# Side-chain choices in a minibinder for FliW

The target is the flagellar biosynthesis protein FliW from Arcobacteraceae.

Target sequence: MYKIELPLLGFENIKELNIKTIDNNFSTLILNENKKLNINIVDISYFKKMNFNFNIDDEVLKKLHIHEQKDFKIYFCVVMQNPIEDSIVNLAAPILINEKHKLIGQYVIKNKIPKLLTTLKDNIL

Starting binder sequence: MIRYKVYTKEKPGEAVDEVEIPEDASPKEIDDKAQALIYKLDVDDVTLVSEDDEGVVRLVTVVKEN

Co-folded model of the target and the binder:
Amino acid sequence: MYKIELPLLGFENIKELNIKTIDNNFSTLILNENKKLNINIVDISYFKKMNFNFNIDDEVLKKLHIHEQKDFKIYFCVVMQNPIEDSIVNLAAPILINEKHKLIGQYVIKNKIPKLLTTLKDNIL
Amino acid sequence: MIRYKVYTKEKPGEAVDEVEIPEDASPKEIDDKAQALIYKLDVDDVTLVSEDDEGVVRLVTVVKEN
């Protein structure tokens, strides 16, 4: 069970969730007890060729108990498609997870990025 | 009202429908709307995606109830 310290967009009233690991790159956020409402996420490491950098506000780092880079992982919300390369990724609002403290939040990047929704295909190659 | 594009795995890469859901809709209201789409489209799940004028994206996958 993870505590939500920064609200998920569209689900501001949800305060905790479970995470189901699918594989080394993909996981599912389970938003309700009957497991019908989910958000699929992909680890930023899936995008090895992408140079993606953004600044995280100190207030956000404090809320998530993040003191250094190793304290958290970065994920992106994904619309899973078949084939997987056509999946659509939201790069504008990464999911930050502190696994040690079981804390999660959605951080809306304040600086504009050129492409908010993109495919996995466009970012792997 | 928020306008969501509806995605399924059966037609990859493009939205197959759109639905409007109140901004203050509860998880149950979102689920109910999505279940109607699931039955209409005869699929196992749908993903609802909206993007506002600021580029903020709302996204959720809803799995068929049965």
């Amino acid at each position: 069970m993870y505590k939500i310290e920064l609200p998920l967009l569209g689900f501001e009233n949800i305060k905790e969730l479970n995470i189901k690991t699918i594989d080394n790159n993909f996981s599912t956020l389970i938003l309700n007890e009957n497991k019908k409402l989910n958000i699929n996420i992909v680890d930023i490491s899936y995008f090895k060729k992408m140079n993606f950098n953004f600044n995280i506000d100190d207030e956000v780092l404090k809320k998530l108990h993040i003191h250094e880079q190793k304290d958290f992982k970065i994920y992106f919300c994904v619309v899973m498609q078949n084939p997987i390369e056509d999946s659509i990724v939201n790069l504008a609002a990464p999911i930050l997870i502190n696994e040690k403290h079981k804390l999660i939040g959605q951080y809306v990047i304040k600086n504009k990025i050129p492409k908010l929704l993109t495919t996995l295909k466009d970012n792997i190659l | 009202m928020i306008r969501y594009k509806v995605y399924t795995k059966e037609k990859p890469g493009e939205a197959v429908d759109e639905v409007e859901i109140p901004e203050d809709a509860s998880p149950k209201e979102i689920d109910d709307k999505a279940q109607a789409l699931i039955y209409k489209l005869d699929v196992d799940d749908v993903t609802l995606v909206s993007e506002d004028d600021e580029g903020v994206v709302r996204l959720v996958t809803v799995v068929k109830e049965n």

All structures and binding effects here are computed rather than measured, and may be mistaken.

## 1. D31E and T47I

With D31E and T47I, is the starting binder predicted to become less sticky toward the target?

Result: Yes, far less sticky. Originally, D31 in the binder's helix rests against target L37, and T47 in strand 3 against target V79. The variant cannot be placed reliably, so contacts cannot explain the loss. The start remains the working design.

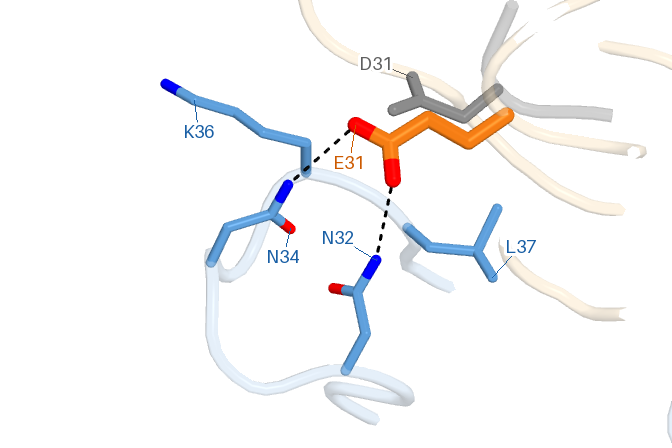
D31E near target N32, N34, K36 and L37, with the old side chain gray, the new one orange and target residues blue. These views use one predicted model apiece and draw its polar contacts as dashes; a bond that most other predictions lack is treated as absent in the text.

## 2. V62L

Is V62L expected to be deleterious to binding?

Result: Yes, severely. V62 in strand 4 only grazes target K36, whereas L62 meets target L116 and L117 in a different binding arrangement. Valine's compact, branched shape may suit the original strand better, and it stays.

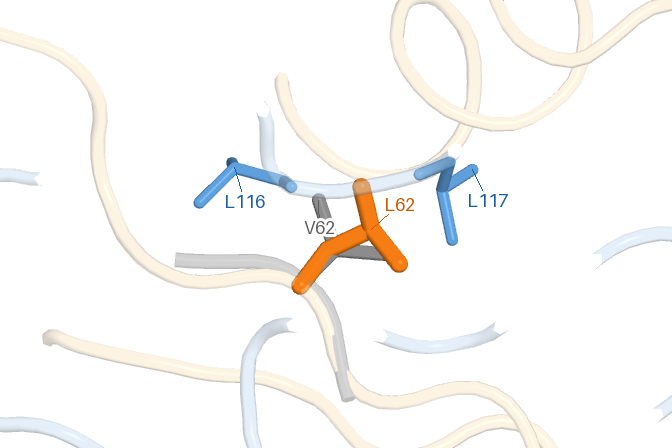
V62L beside target L116 and L117, with the earlier binder overlaid on the variant's pose.

## 3. Y7L

Suppose Y7L were present. Would the prediction be a poorer binder?

Result: No, a better one. Y7 in strand 1 lies against target V79 and I88, which leucine only brushes, and binder L59 also loses contact with V79. These losses do not explain the gain, though a smaller side chain may be easier to accommodate. Y7L enters the working design.

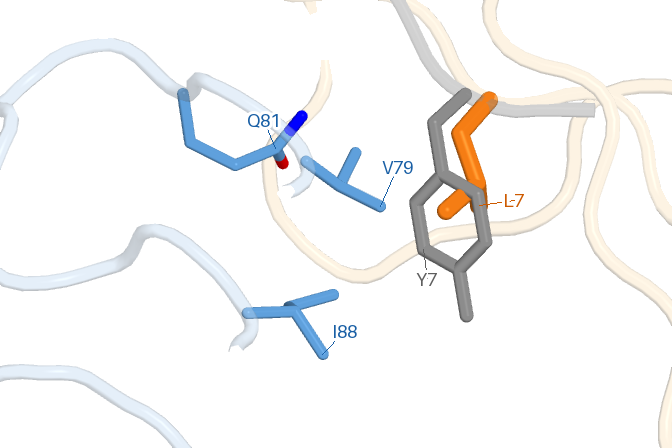
Y7L with target V79, Q81 and I88.

## 4. G13Y

Does G13Y loosen the working design's predicted hold on the target?

Result: Yes, the hold is weaker. Loop residue G13 makes a backbone hydrogen bond to target Q81. Tyrosine trades this for contact with target D86, and binder K9 loses target N82. Glycine's flexibility probably helps the loop fit, and the edit is dropped.

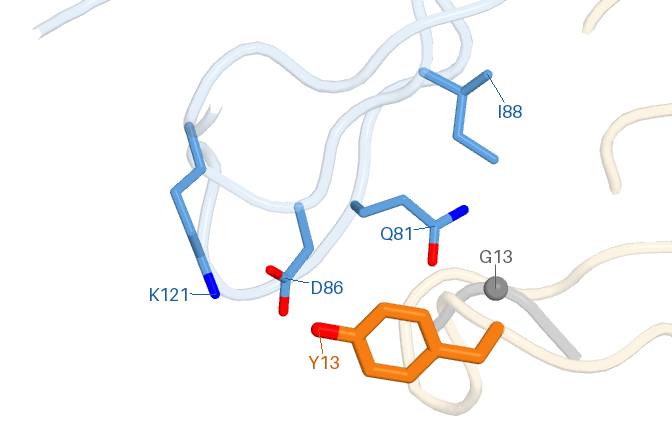
G13Y among target Q81, D86, I88 and K121.

## 5. T61A

Is T61A deleterious to modelled binding?

Result: Yes, strongly. T61 in strand 4 forms a backbone-to-backbone hydrogen bond with target N38, while the variant has no dependable placement. Alanine has the same backbone groups, so threonine's branched, polar side chain may help position them. T61 is retained.

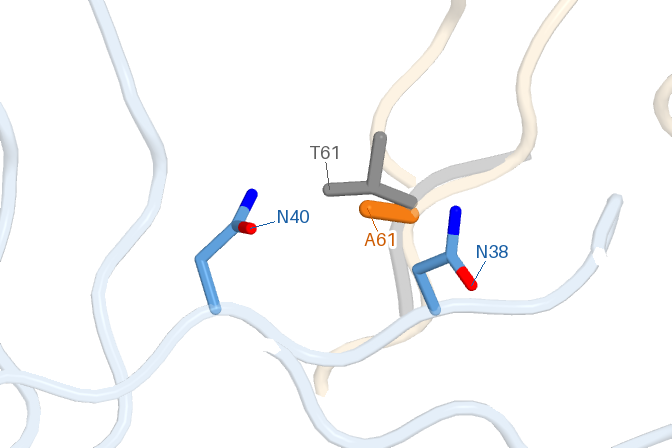
T61A near target N38 and N40, overlaid on the earlier design's pose.

## 6. V63R

Suppose the working design carried V63R. Would it be expected to bind more poorly?

Result: Yes, more poorly. Arginine preserves the backbone hydrogen bond from strand 4 to target K36 but loses valine's packing against that lysine. Bringing positive charges together may be unfavorable. The edit is not kept.

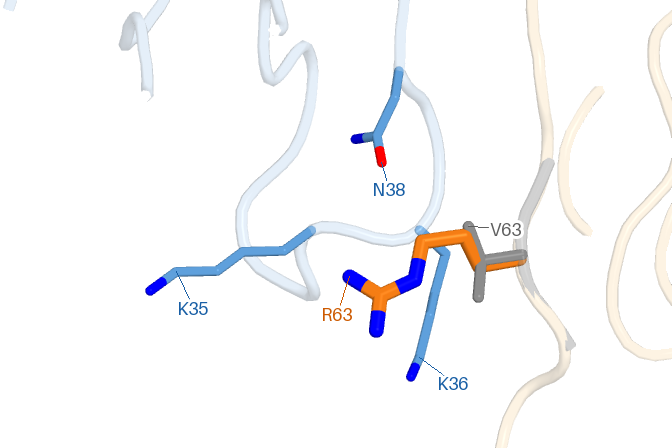
V63R beside target K35, K36 and N38.

## 7. P27L and V63L

With P27L and V63L, does the modelled binder become less sticky?

Result: No, it becomes stickier. In the helix, P27 contacts target I14, while L27 also reaches F11, N32 and L37, and binder I30 gains target L37. L63 keeps valine's backbone bond and packing with target K36. Fuller coverage of the mostly hydrophobic patch plausibly helps, although neither edit is tested alone. Both join the working design.

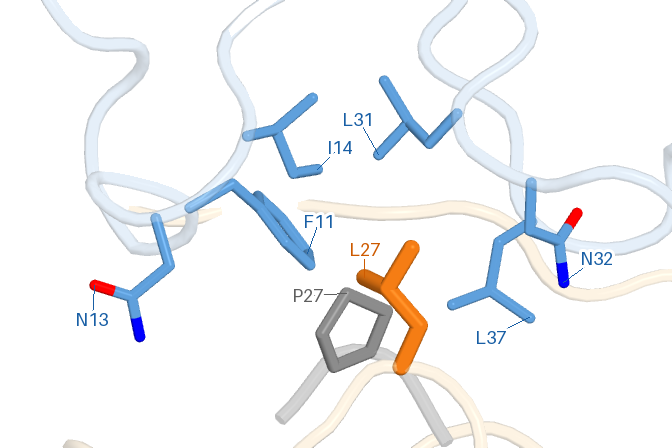
P27L with target F11, I14, N32, L37 and their neighbors.

## 8. R58K, L63F and E65D

Are R58K, L63F and E65D together predicted to harm binding?

Result: Yes, greatly. Beforehand, R58 lies against target L9 and G10, L63 pairs with target K36, and loop residue E65 skims that lysine. No trustworthy complex emerges afterward, leaving the cause unresolved. None is carried forward.

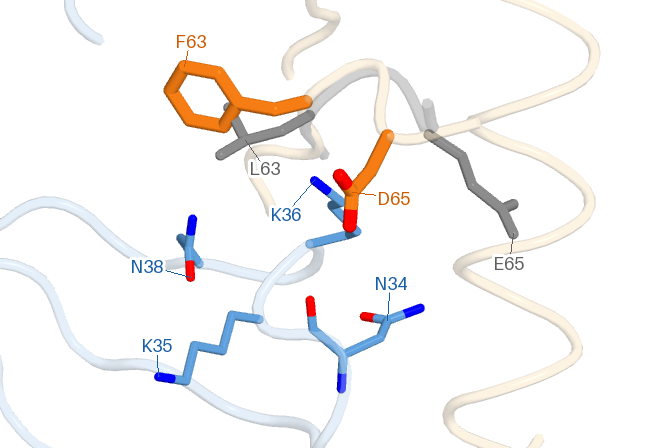
L63F and E65D near target N34, K35, K36 and N38, overlaid on the earlier design's pose.

## 9. V49L, E51V and V56L

Suppose V49L, E51V and V56L were present. Would computed binding be poorer?

Result: No, better. In strand 3, position 49 gives up its faint contact with target V79, and position 51 still brushes target L117 but no longer L116. In strand 4, position 56 shifts from target L9 to V108. Removing a charge near leucines or extending a nonpolar side chain could help, but the effects cannot be separated. All three enter the working design.

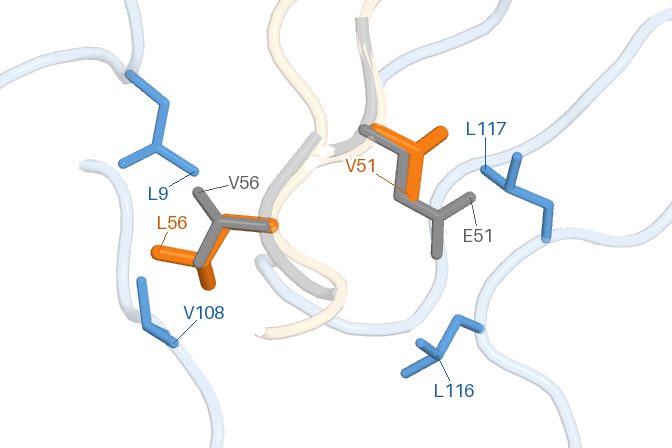
V56L and E51V with target L9, V108, L116 and L117.

## 10. L7F, T8I and V60P

With L7F, T8I and V60P, is the binder expected to be less sticky?

Result: Yes, much less. In the working design, L7 grazes target V79 and I88, T8 makes a backbone hydrogen bond to target Q81, and V60 nestles against target F11 and L37. The variant's position is uncertain. Proline lacks a backbone NH and may disrupt strand 4, though the other edits could contribute. All are dropped.

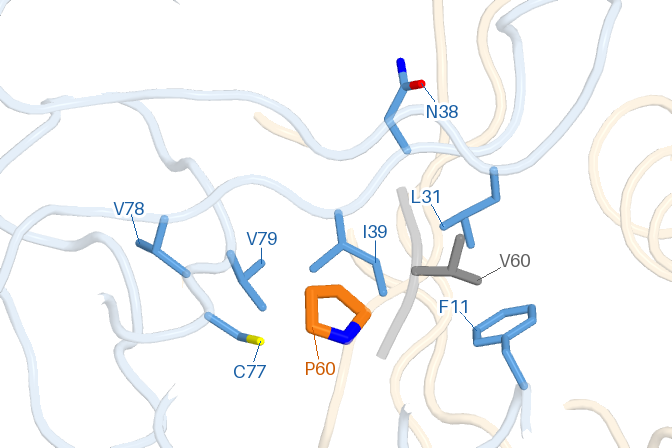
V60P near target F11, N38, I39 and C77, overlaid on the earlier design's pose.

## 11. K9Y, L56K and R58K

Is the combination of K9Y, L56K and R58K deleterious to predicted binding?

Result: Yes, highly. The binder docks differently: position 9 moves from target M80 and N82 to V108, position 56 from target V108 to the fringe of K36 and N38, and position 58 from target L9 and G10 to V79. A lysine facing hydrophobic V108 is one possible cause. The working design stands.

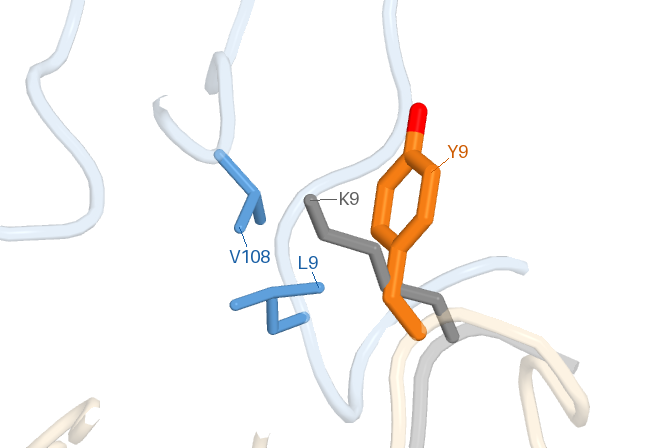
K9Y beside target L9 and V108, with the earlier binder overlaid on the variant's pose.

## 12. V60T, K64D and E65I

Suppose V60T, K64D and E65I were made. Would the predicted binder be poorer?

Result: Yes, far poorer. In a rearranged complex, position 60 leaves target F11 and L37 for L117. Positions 64 and 65 lose their light contact with target K36, and I65 skims target K112. A hydroxyl may be unwelcome at valine's hydrophobic site, but that edit is not isolated. None is kept.

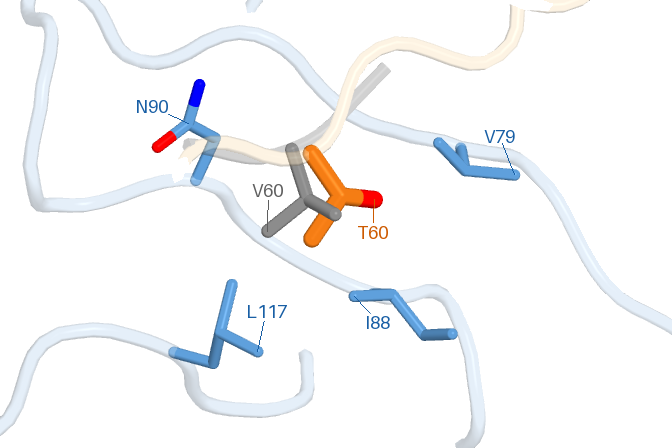
V60T near target V79, I88, N90 and L117, with the earlier binder overlaid on the variant's pose.

## 13. E10K

With E10K, is the binder predicted to become less sticky?

Result: No, about equally sticky. Neither side chain at this loop position holds a lasting contact with the target, which may explain why charge reversal is tolerated, even though binder P12 loses target Q81. The working design keeps E10.

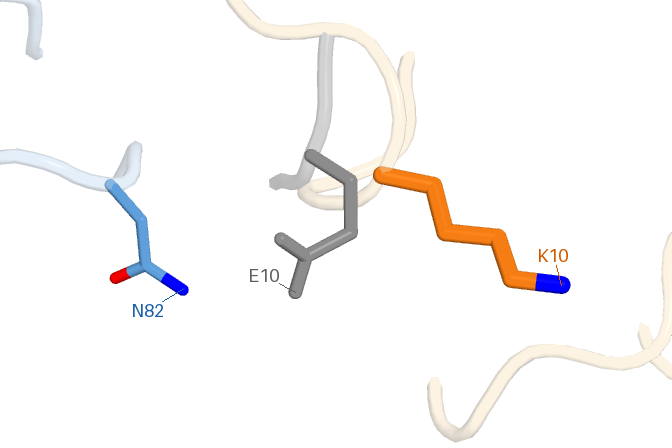
E10K and target N82.

## 14. T8G, L59F and E65D

Are T8G, L59F and E65D deleterious to computed binding?

Result: Yes, markedly. Before the edits, T8 hydrogen-bonds to target Q81, L59 sits against target C77, and E65 brushes target K36. The variant finds no convincing placement. Glycine might loosen the loop, or phenylalanine might crowd the interface. The set is discarded.

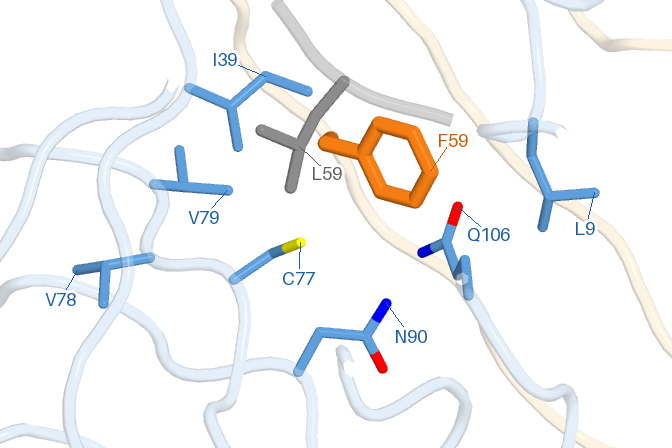
L59F among target L9, C77, V79 and N90.

## 15. E10V and R58Y

Suppose E10V and R58Y were present. Would modelled binding be poorer?

Result: Yes, far poorer. Position 10 still has no stable partner, while position 58 leaves target L9 and G10 for V79 as the binder repositions. Since position 10 tolerates lysine, R58Y is the likelier cause, though this is unproven. Neither edit is adopted.

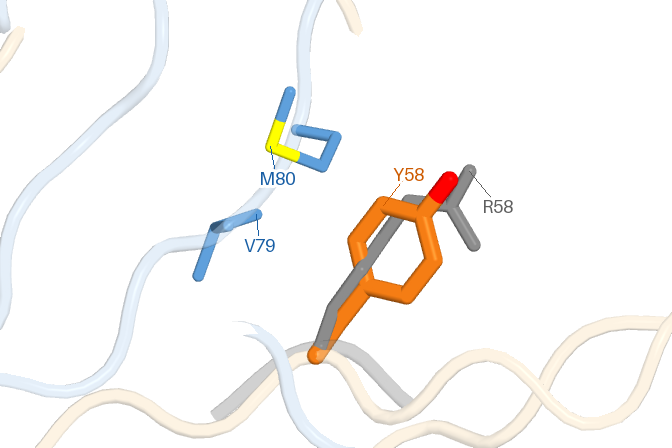
R58Y beside target V79 and M80, with the earlier binder overlaid on the variant's pose.

## 16. L7F, D42G and T61V

Do L7F, D42G and T61V reduce the binder's predicted stickiness?

Result: Yes, sharply. Position 7 loses its faint contacts with target V79 and I88, and loop position 42 remains unengaged. In an altered pose, V61 exchanges backbone pairing with target N38 for a backbone hydrogen bond to N90 and contacts with target L9, N90, A92 and A93. Alongside T61A, this suggests threonine's hydroxyl matters, though the accompanying edits cloud the comparison. The working design is unchanged.

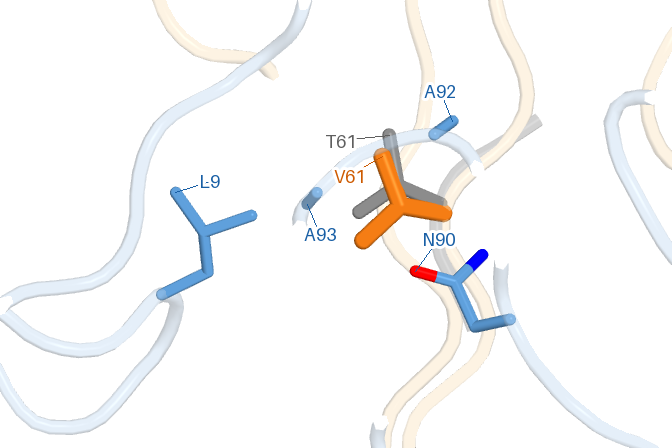
T61V near target L9, N90, A92 and A93, with the earlier binder overlaid on the variant's pose.

## 17. G55W, V57N and L63W

Are G55W, V57N and L63W expected to be deleterious to binding?

Result: Yes, severely. Along strand 4, G55 originally grazes target L116, V57 rests on target N90 and L117, and L63 pairs with target K36. No reliable arrangement is found for the variant. Bulky tryptophans or the loss of a nonpolar valine could be responsible. None is retained.

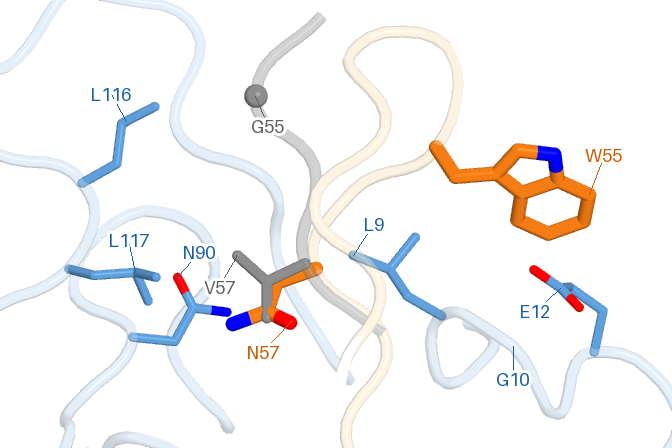
V57N and G55W near target L9, N90, L116 and L117, overlaid on the earlier design's pose.

## What the predictions favor

Design 9 is the best overall, with far better predicted binding than the start. It carries Y7L, P27L, V49L, E51V, V56L and V63L.

Final sequence: MIRYKVLTKEKPGEAVDEVEIPEDASLKEIDDKAQALIYKLDVDDVTLLSVDDEGLVRLVTVLKEN

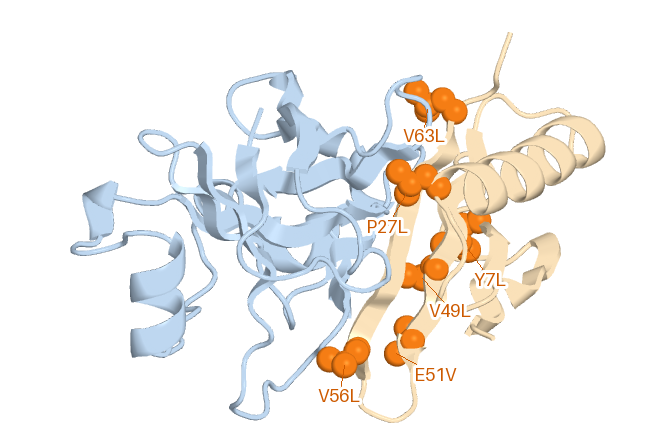
The final complex, with the target pale blue, the binder pale orange and side chains that differ from the start as orange spheres.

The predictions favor an interface built on binder strand 4, with T61 and L63 pairing backbones with target N38 and K36. Medium-sized aliphatic side chains suit much of this strand: L56 against target V108, V57 against N90 and L117, L59 against C77, V60 against F11 and L37, and V62 against L37. Arginine is the safer choice at 58, beside target L9 and G10, although its replacements appear only in combinations.

In the helix, nonpolar L27 and I30 cover the target's F11 and L37 patch, while D31 hydrogen-bonds to target N34. Binder T47 meets target V79. The binder loop from T8 to G13 engages target M80, Q81 and N82, with glycine preferred to tyrosine at 13, and leucine to tyrosine at nearby position 7.

Single edits argue against alanine at 61, leucine at 62 and arginine at 63. Combined edits suggest, less firmly, keeping proline and large aromatics out of strand 4 and avoiding polar groups at its hydrophobic contacts.